An arginine flanked by aromatic rings and a glutamate marks this site on the target, a DUF2251 domain-containing protein from Streptosporangiaceae. The binder is a helical miniprotein of 65 residues. All structures and outcomes here are computed predictions, untested by experiment.

Target sequence: MIVRCVQITGPDGEPIDAYPGVHVGGQYVVLEVYSDAEVYYVRIIGDDDESPGTLWDPSMFETVDPRIPTCWTMTLEDGMLRAAPSSWHRVGFWNDYFDRAPQAVADFEEGKAATLAESTCL

Starting binder: SVLKEFMKWLEKRGHAAQEAKKILEKGVDKATPKEKKFLARIYKIYHTENGGDKEELAAVLKEFQ

Structure prediction before any mutation:
């Protein structure tokens, strides 16, 4: 899944001037989606091309490539849908990743690579 | 302390998390209905990533009503 940034917004959908890591017109590979009944958030590879620690409001984006990676799994819990590479669903995964735990870093890189491989195929 | 761990989590999560952090720093009692709904959604993501007691989740979400 690839998205294009069409605006930069605050938490209630109001336009804001800028935010580090994205720019209007930029295209980004989506790594993870969280969704409820009203809105969803995306995790992307941003302009810094580094850590995907940033959750982004989808009102900022429109879809360029609607294909959902086959390496993703989906879970539904407490009204929240989560779609991401399967190893990323374990409890504490993102905490371990930001703490640079070797297994979490390896799992992140494997899931990122699998997602990119499916997002760059024409 | 639950909200303390949530605030620590927000510091590392970027755009939407920084907006949620700003709302919490002003105080939930001063938040608009839209801001409270936004806090509830971000807290659900936190709960999904970190796990925890479902009764504690329900109590925290009630605070954001």

Each variant mutates the incumbent, the best binder so far, and is compared with it.

Q: Binder Glu49 forms a salt bridge with target Arg43, hydrogen-bonds to Tyr34 and the Gly92 backbone, and touches Trp94, but lies near the like-charged Glu32. What does E49L do?

A: Predicted affinity falls, and the binder can no longer be placed reliably. Losing the salt bridge and side-chain hydrogen bond probably costs more than escaping Glu32 saves.

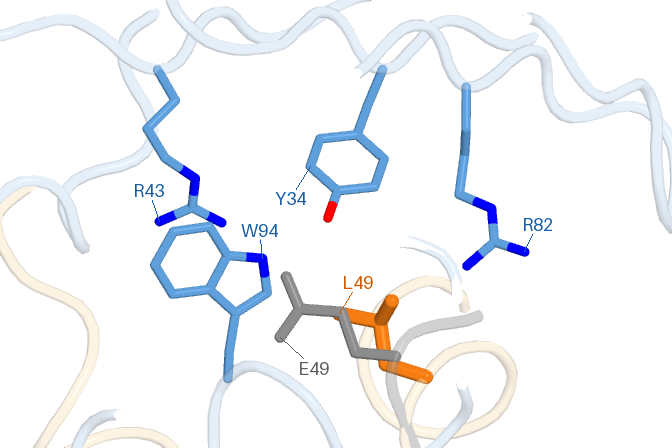
E49L near target Tyr34, Arg43 and Trp94, with the old side chain gray, the new one orange and the target's residues blue. Here and below, any dashes link polar atoms that lie close in one sampled model; some don't hold up in repeat predictions, and the text doesn't count them.

Q: Binder Ile45 rests against target Tyr34, Tyr41 and Leu55, while binder Asn50 hydrogen-bonds to target Asn95. How does I45E+N50M fare?

A: It is a poorer predicted binder, with no dependable pose. Burying a charge in a hydrophobic patch is a plausible cause, though either mutation could contribute.

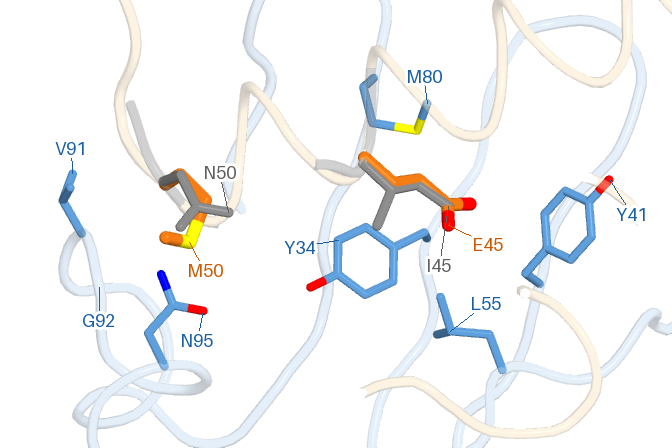
I45E+N50M laid onto the earlier pose, near target Tyr34, Tyr41, Leu55 and Asn95.

Q: What about I45Q+E49R, which replaces both that isoleucine and the glutamate paired with target Arg43?

A: Predicted affinity falls sharply, and the placement is again uncertain. Presumably one arginine repels the other, while glutamine suits the hydrophobic patch poorly. The starting design remains the incumbent.

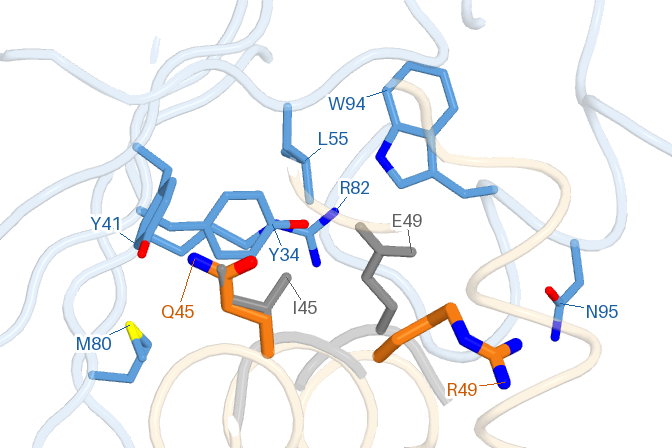
I45Q+E49R laid onto the earlier pose, near target Tyr34, Tyr41, Leu55 and Trp94.

Q: Binder Gln18 grazes target Tyr19, and binder Ile42 leans on target Tyr41. What follows from Q18E+I42M?

A: Predicted affinity rises, and both mutations are kept. Glu18 hydrogen-bonds to target Tyr19 and meets Pro11, while Met42 only brushes Tyr41 and Leu55. Binder Arg41 also gains a salt bridge to target Asp36. The new polar contacts may explain the gain, but neither mutation is tested alone.

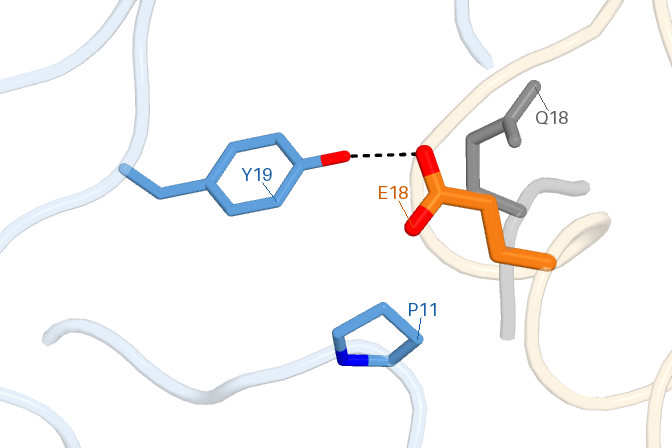
Q18E beside target Pro11 and Tyr19.

Q: Binder His15 hydrogen-bonds to target Thr9 and Tyr19 and nestles against Trp56, Asp57 and Met60. Binder Glu49 still pairs with target Arg43. What happens with H15I+E49W?

A: The variant is predicted to bind much more weakly, and no trustworthy pose emerges. Both mutations remove side chains with specific polar partners, a likely cost that cannot be divided between them.

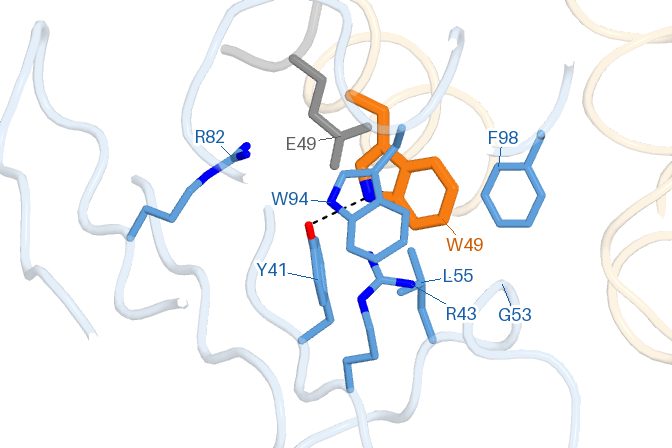
E49W among target Tyr41, Arg43, Leu55 and Trp94.

Q: Binder Glu19 lies against target Pro11 and Asp12. What is the effect of E19Q?

A: This is a far better predicted binder and becomes the incumbent. Gln19 stays against Pro11 and hydrogen-bonds to the backbone of target Gly10. The amide probably helps twice, removing a negative charge beside Asp12 and supplying a hydrogen-bond donor that glutamate lacks.

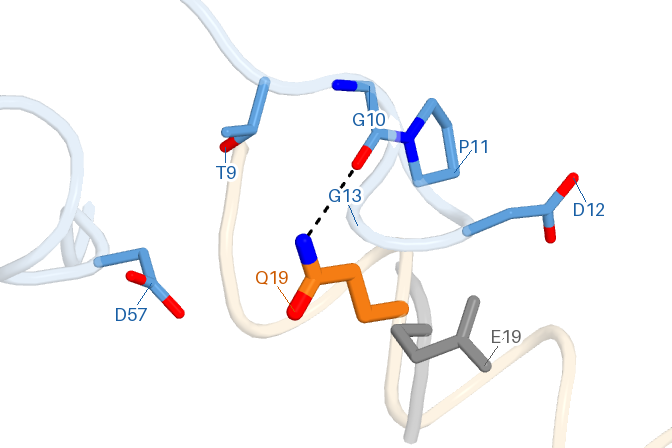
E19Q beside target Gly10, Pro11 and Asp12.

Q: Binder Trp9 lightly touches target Leu55 and Asn95, and binder Lys12 lies on target Phe98. Where does W9R+K12R lead?

A: Predicted affinity falls steeply. Arg9 contacts Asn95, Arg12 hardly reaches Phe98, and binder Thr48 leaves target Tyr34. These modest shifts do not readily explain the loss; the tryptophan may also support the binder's own fold.

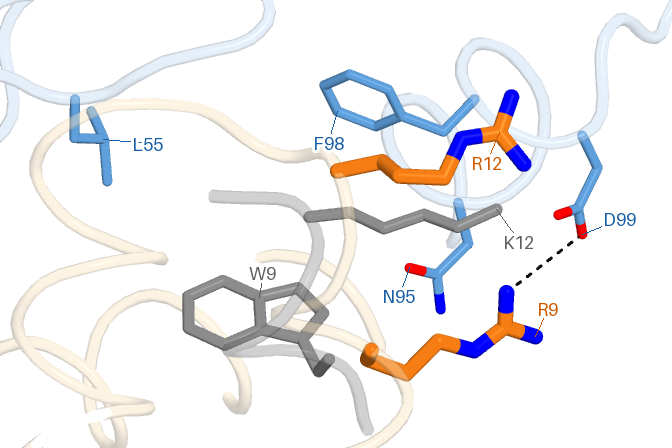
W9R+K12R near target Leu55, Asn95 and Phe98.

Q: Binder Gln19 bonds to target Gly10 and touches Pro11, while binder Thr48 sits against target Tyr34. How does Q19L+T48E compare?

A: It is predicted to bind more weakly. Leu19 keeps the Pro11 contact but loses the hydrogen bond. Glu48 retains target Tyr34, reaches Glu77 and Arg82, and hydrogen-bonds to Thr75. The lost bond, or the meeting of two glutamates, may outweigh these additions.

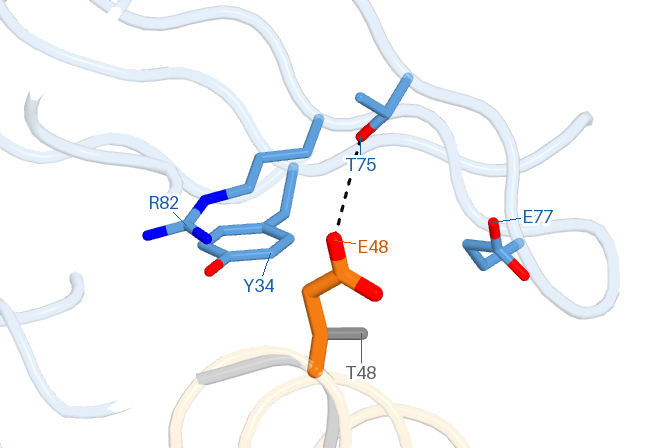
T48E among target Tyr34, Thr75, Glu77 and Arg82.

Q: Binder Arg13 hydrogen-bonds to target Asn95, lies on Phe98 and shares a backbone bond with Leu55, but sits near the positive Arg43. What does R13Q bring?

A: Predicted affinity falls. Gln13 keeps the backbone bond, touches Leu55 and hydrogen-bonds to Arg43, yet gives up Asn95 and Phe98. Arginine's reach to that target helix seems worth the nearby like charge.

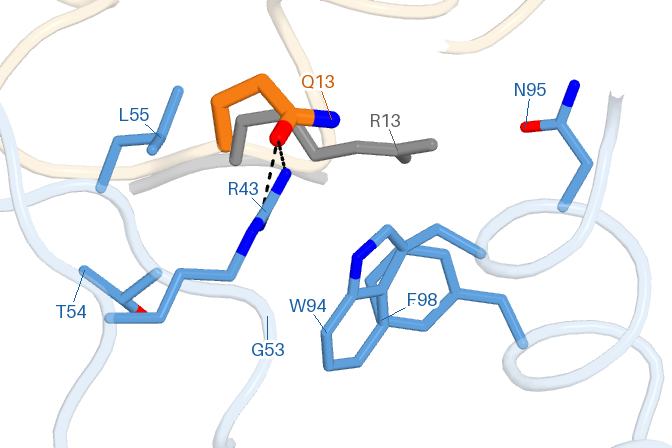
R13Q near target Arg43, Leu55, Asn95 and Phe98.

Q: N50S shortens the binder asparagine that hydrogen-bonds to target Asn95. What is the result?

A: Predicted affinity is essentially unchanged, and the incumbent stays. Ser50 loses the bond and only skims target Val91, suggesting that this bond contributes little.

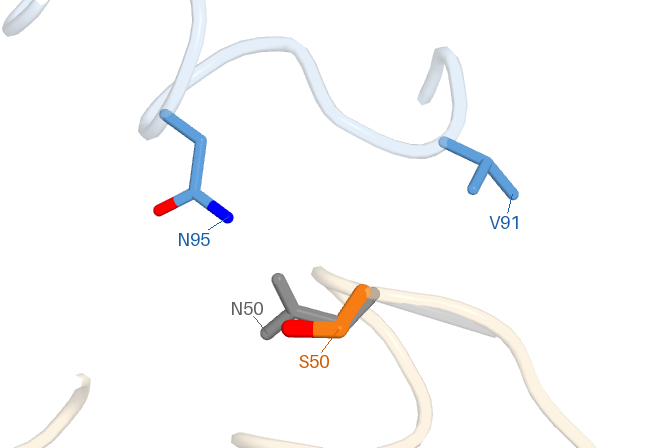
N50S beside target Val91 and Asn95.

Q: Binder His15 bonds to target Thr9 and fits against Tyr19, Trp56 and Met60, while Gly51, in a binder loop, just reaches target Val91. What comes of H15V+G51I?

A: The variant is a much poorer predicted binder. Val15 touches target Gly10, Pro11 and Tyr19 but loses Thr9, Trp56 and Met60, and binder Ala16 loses its backbone bond to target Leu55. Ile51 remains peripheral. The contacts point toward position 15, although replacing a loop glycine could also strain the binder.

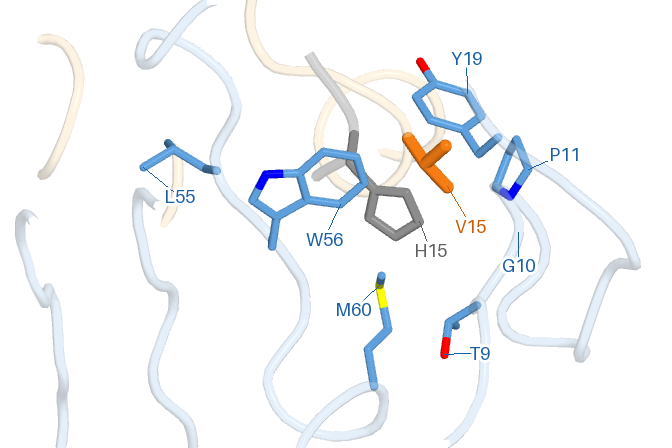
H15V among target Thr9, Pro11, Tyr19, Trp56 and Met60.

Q: N50F puts an aromatic ring in place of the binder amide that bonds to target Asn95. How does it do?

A: Predicted affinity falls a long way. Phe50 rests against Asn95 without a hydrogen bond. Since serine loses that bond harmlessly, the ring's bulk or hydrophobicity is the likelier problem.

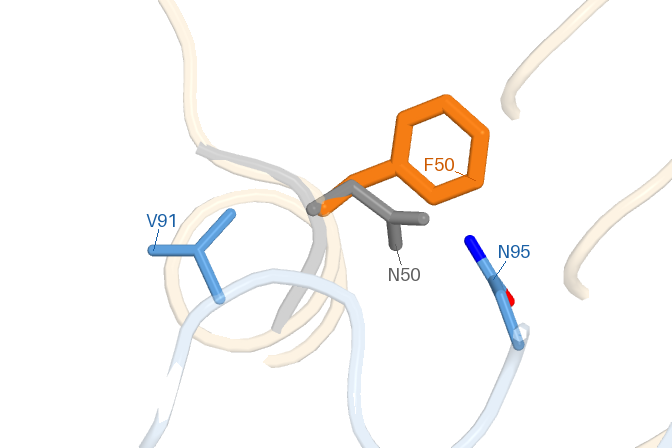
N50F beside target Val91 and Asn95.

Q: In the incumbent, Ile45 contacts target Tyr34 and Leu55. What does I45M change?

A: The variant is predicted to bind far more weakly. Met45 touches target Tyr34, Tyr41 and Met80 but not Leu55. Binder Arg13 also loses its bond to target Asn95, and binder Lys54 its salt bridge to target Asp78. Hydrophobicity alone appears insufficient; the stiffer, branched isoleucine may seat the helix better.

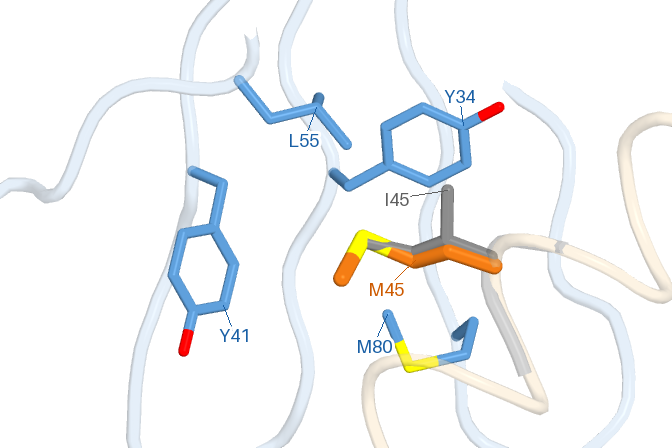
I45M among target Tyr34, Tyr41, Leu55 and Met80.

Q: Binder Gln19 engages target Gly10 and Pro11, whereas binder Asp29 has no lasting target contact. What happens with Q19D+D29S?

A: Predicted affinity falls markedly, and the binder shifts. Asp19 still touches Pro11 but bonds to target Tyr19, while binder Arg13 and His15 lose their bonds to the backbones of target Leu55 and Thr9. A short acid probably cannot do glutamine's job, though D29S may share the blame.

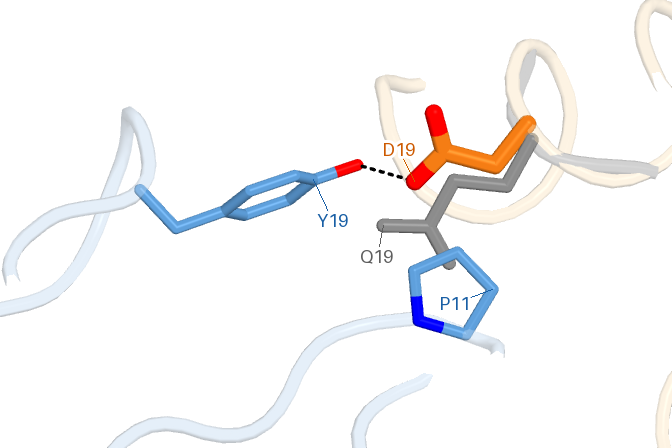
Q19D near target Pro11 and Tyr19, with the old binder laid onto the new pose.

Q: Neither Val2 nor Glu35 of the binder touches the target consistently. What does V2P+E35Q do?

A: The variant is predicted to bind more tightly and takes over as incumbent. Neither new residue makes a steady contact, and target Met80 now meets binder Ile45 instead of Arg41. The contacts do not explain the gain; an indirect effect on shape or charge is possible.

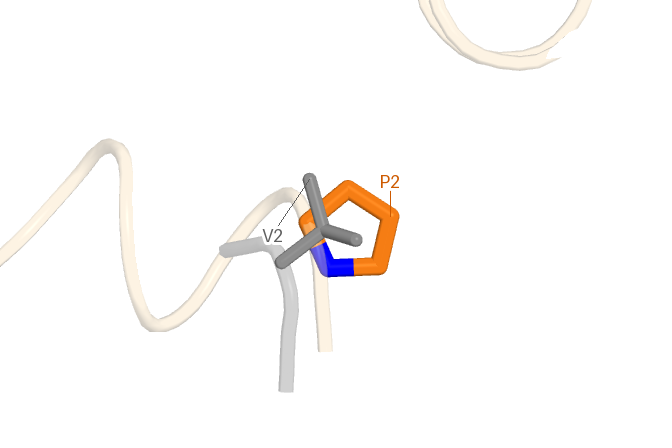
V2P, with no target residue near enough to be drawn.

Q: Binder Trp9 now rests on target Leu55. Binder Arg41 lies over target Val39 and Tyr41 and forms salt bridges with Asp36 and Glu38. How does W9Q+R41K fare?

A: It is a far poorer predicted binder. Lys41 keeps the same partners, whereas Gln9 leaves Leu55 and merely grazes target Asn95. Suspicion falls on losing tryptophan, as with W9R+K12R, but neither variant isolates it.

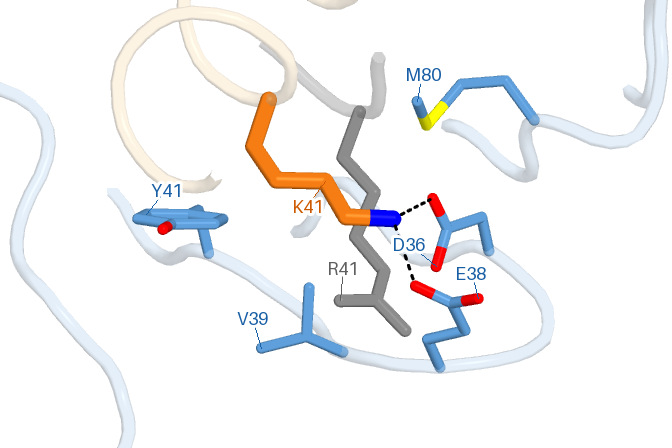
R41K near target Asp36, Glu38, Val39 and Tyr41.

Q: Binder His15 hydrogen-bonds to target Thr9 and the Asp57 backbone while touching Tyr19, Trp56 and Met60. What follows when H15F exchanges one ring for another?

A: Predicted affinity falls. Phe15 keeps all those neighbours and adds target Gly10, but makes none of the hydrogen bonds. This pocket apparently favors a ring with polar nitrogens.

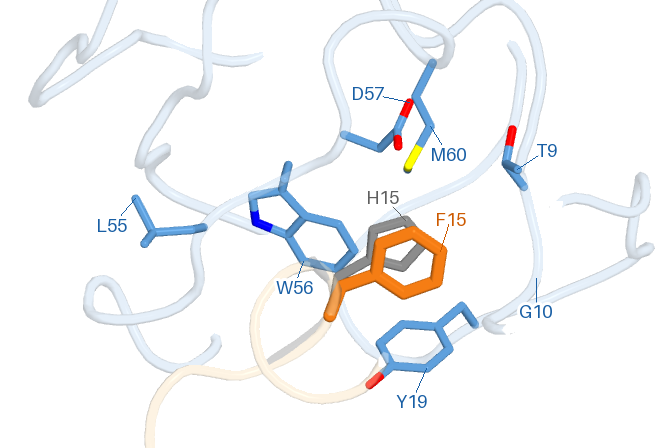
H15F among target Thr9, Tyr19, Trp56, Asp57 and Met60.

The best design overall carries V2P+Q18E+E19Q+E35Q+I42M. It is a far better predicted binder than the start, and its interface is modelled with confidence.

Final binder: SPLKEFMKWLEKRGHAAEQAKKILEKGVDKATPKQKKFLARMYKIYHTENGGDKEELAAVLKEFQ

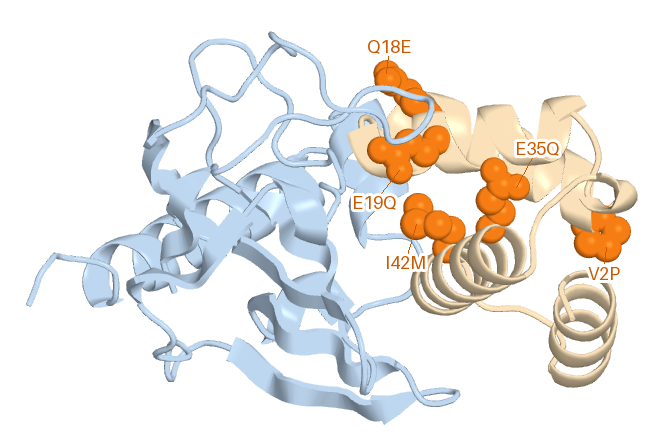
The final complex, with the target pale blue, the binder pale orange and the side chains that differ from the start as orange spheres.

The predictions favor a binder that meets the target's Thr9 to Asp12 loop with well-placed hydrogen bonds. That means histidine at binder position 15, tucked against target Tyr19 and Trp56, and neutral glutamine at 19, the clearest single gain. Glutamate at 18 adds a bond to target Tyr19, though its separate worth is unknown.

Across the target's strands, they favor isoleucine at binder position 45 against Tyr34 and Tyr41, with charged partners on either side: glutamate at 49 for target Arg43, and arginine at 41 for target Asp36 and Glu38. Arginine at 13 reaches target Asn95 and Phe98, and tryptophan at 9 is probably worth keeping. They disfavor an acid at 19, a large ring at 50, methionine or probably a polar residue at 45, and hydrophobic replacements that erase the hydrogen bonds at 15 or the salt bridge at 49.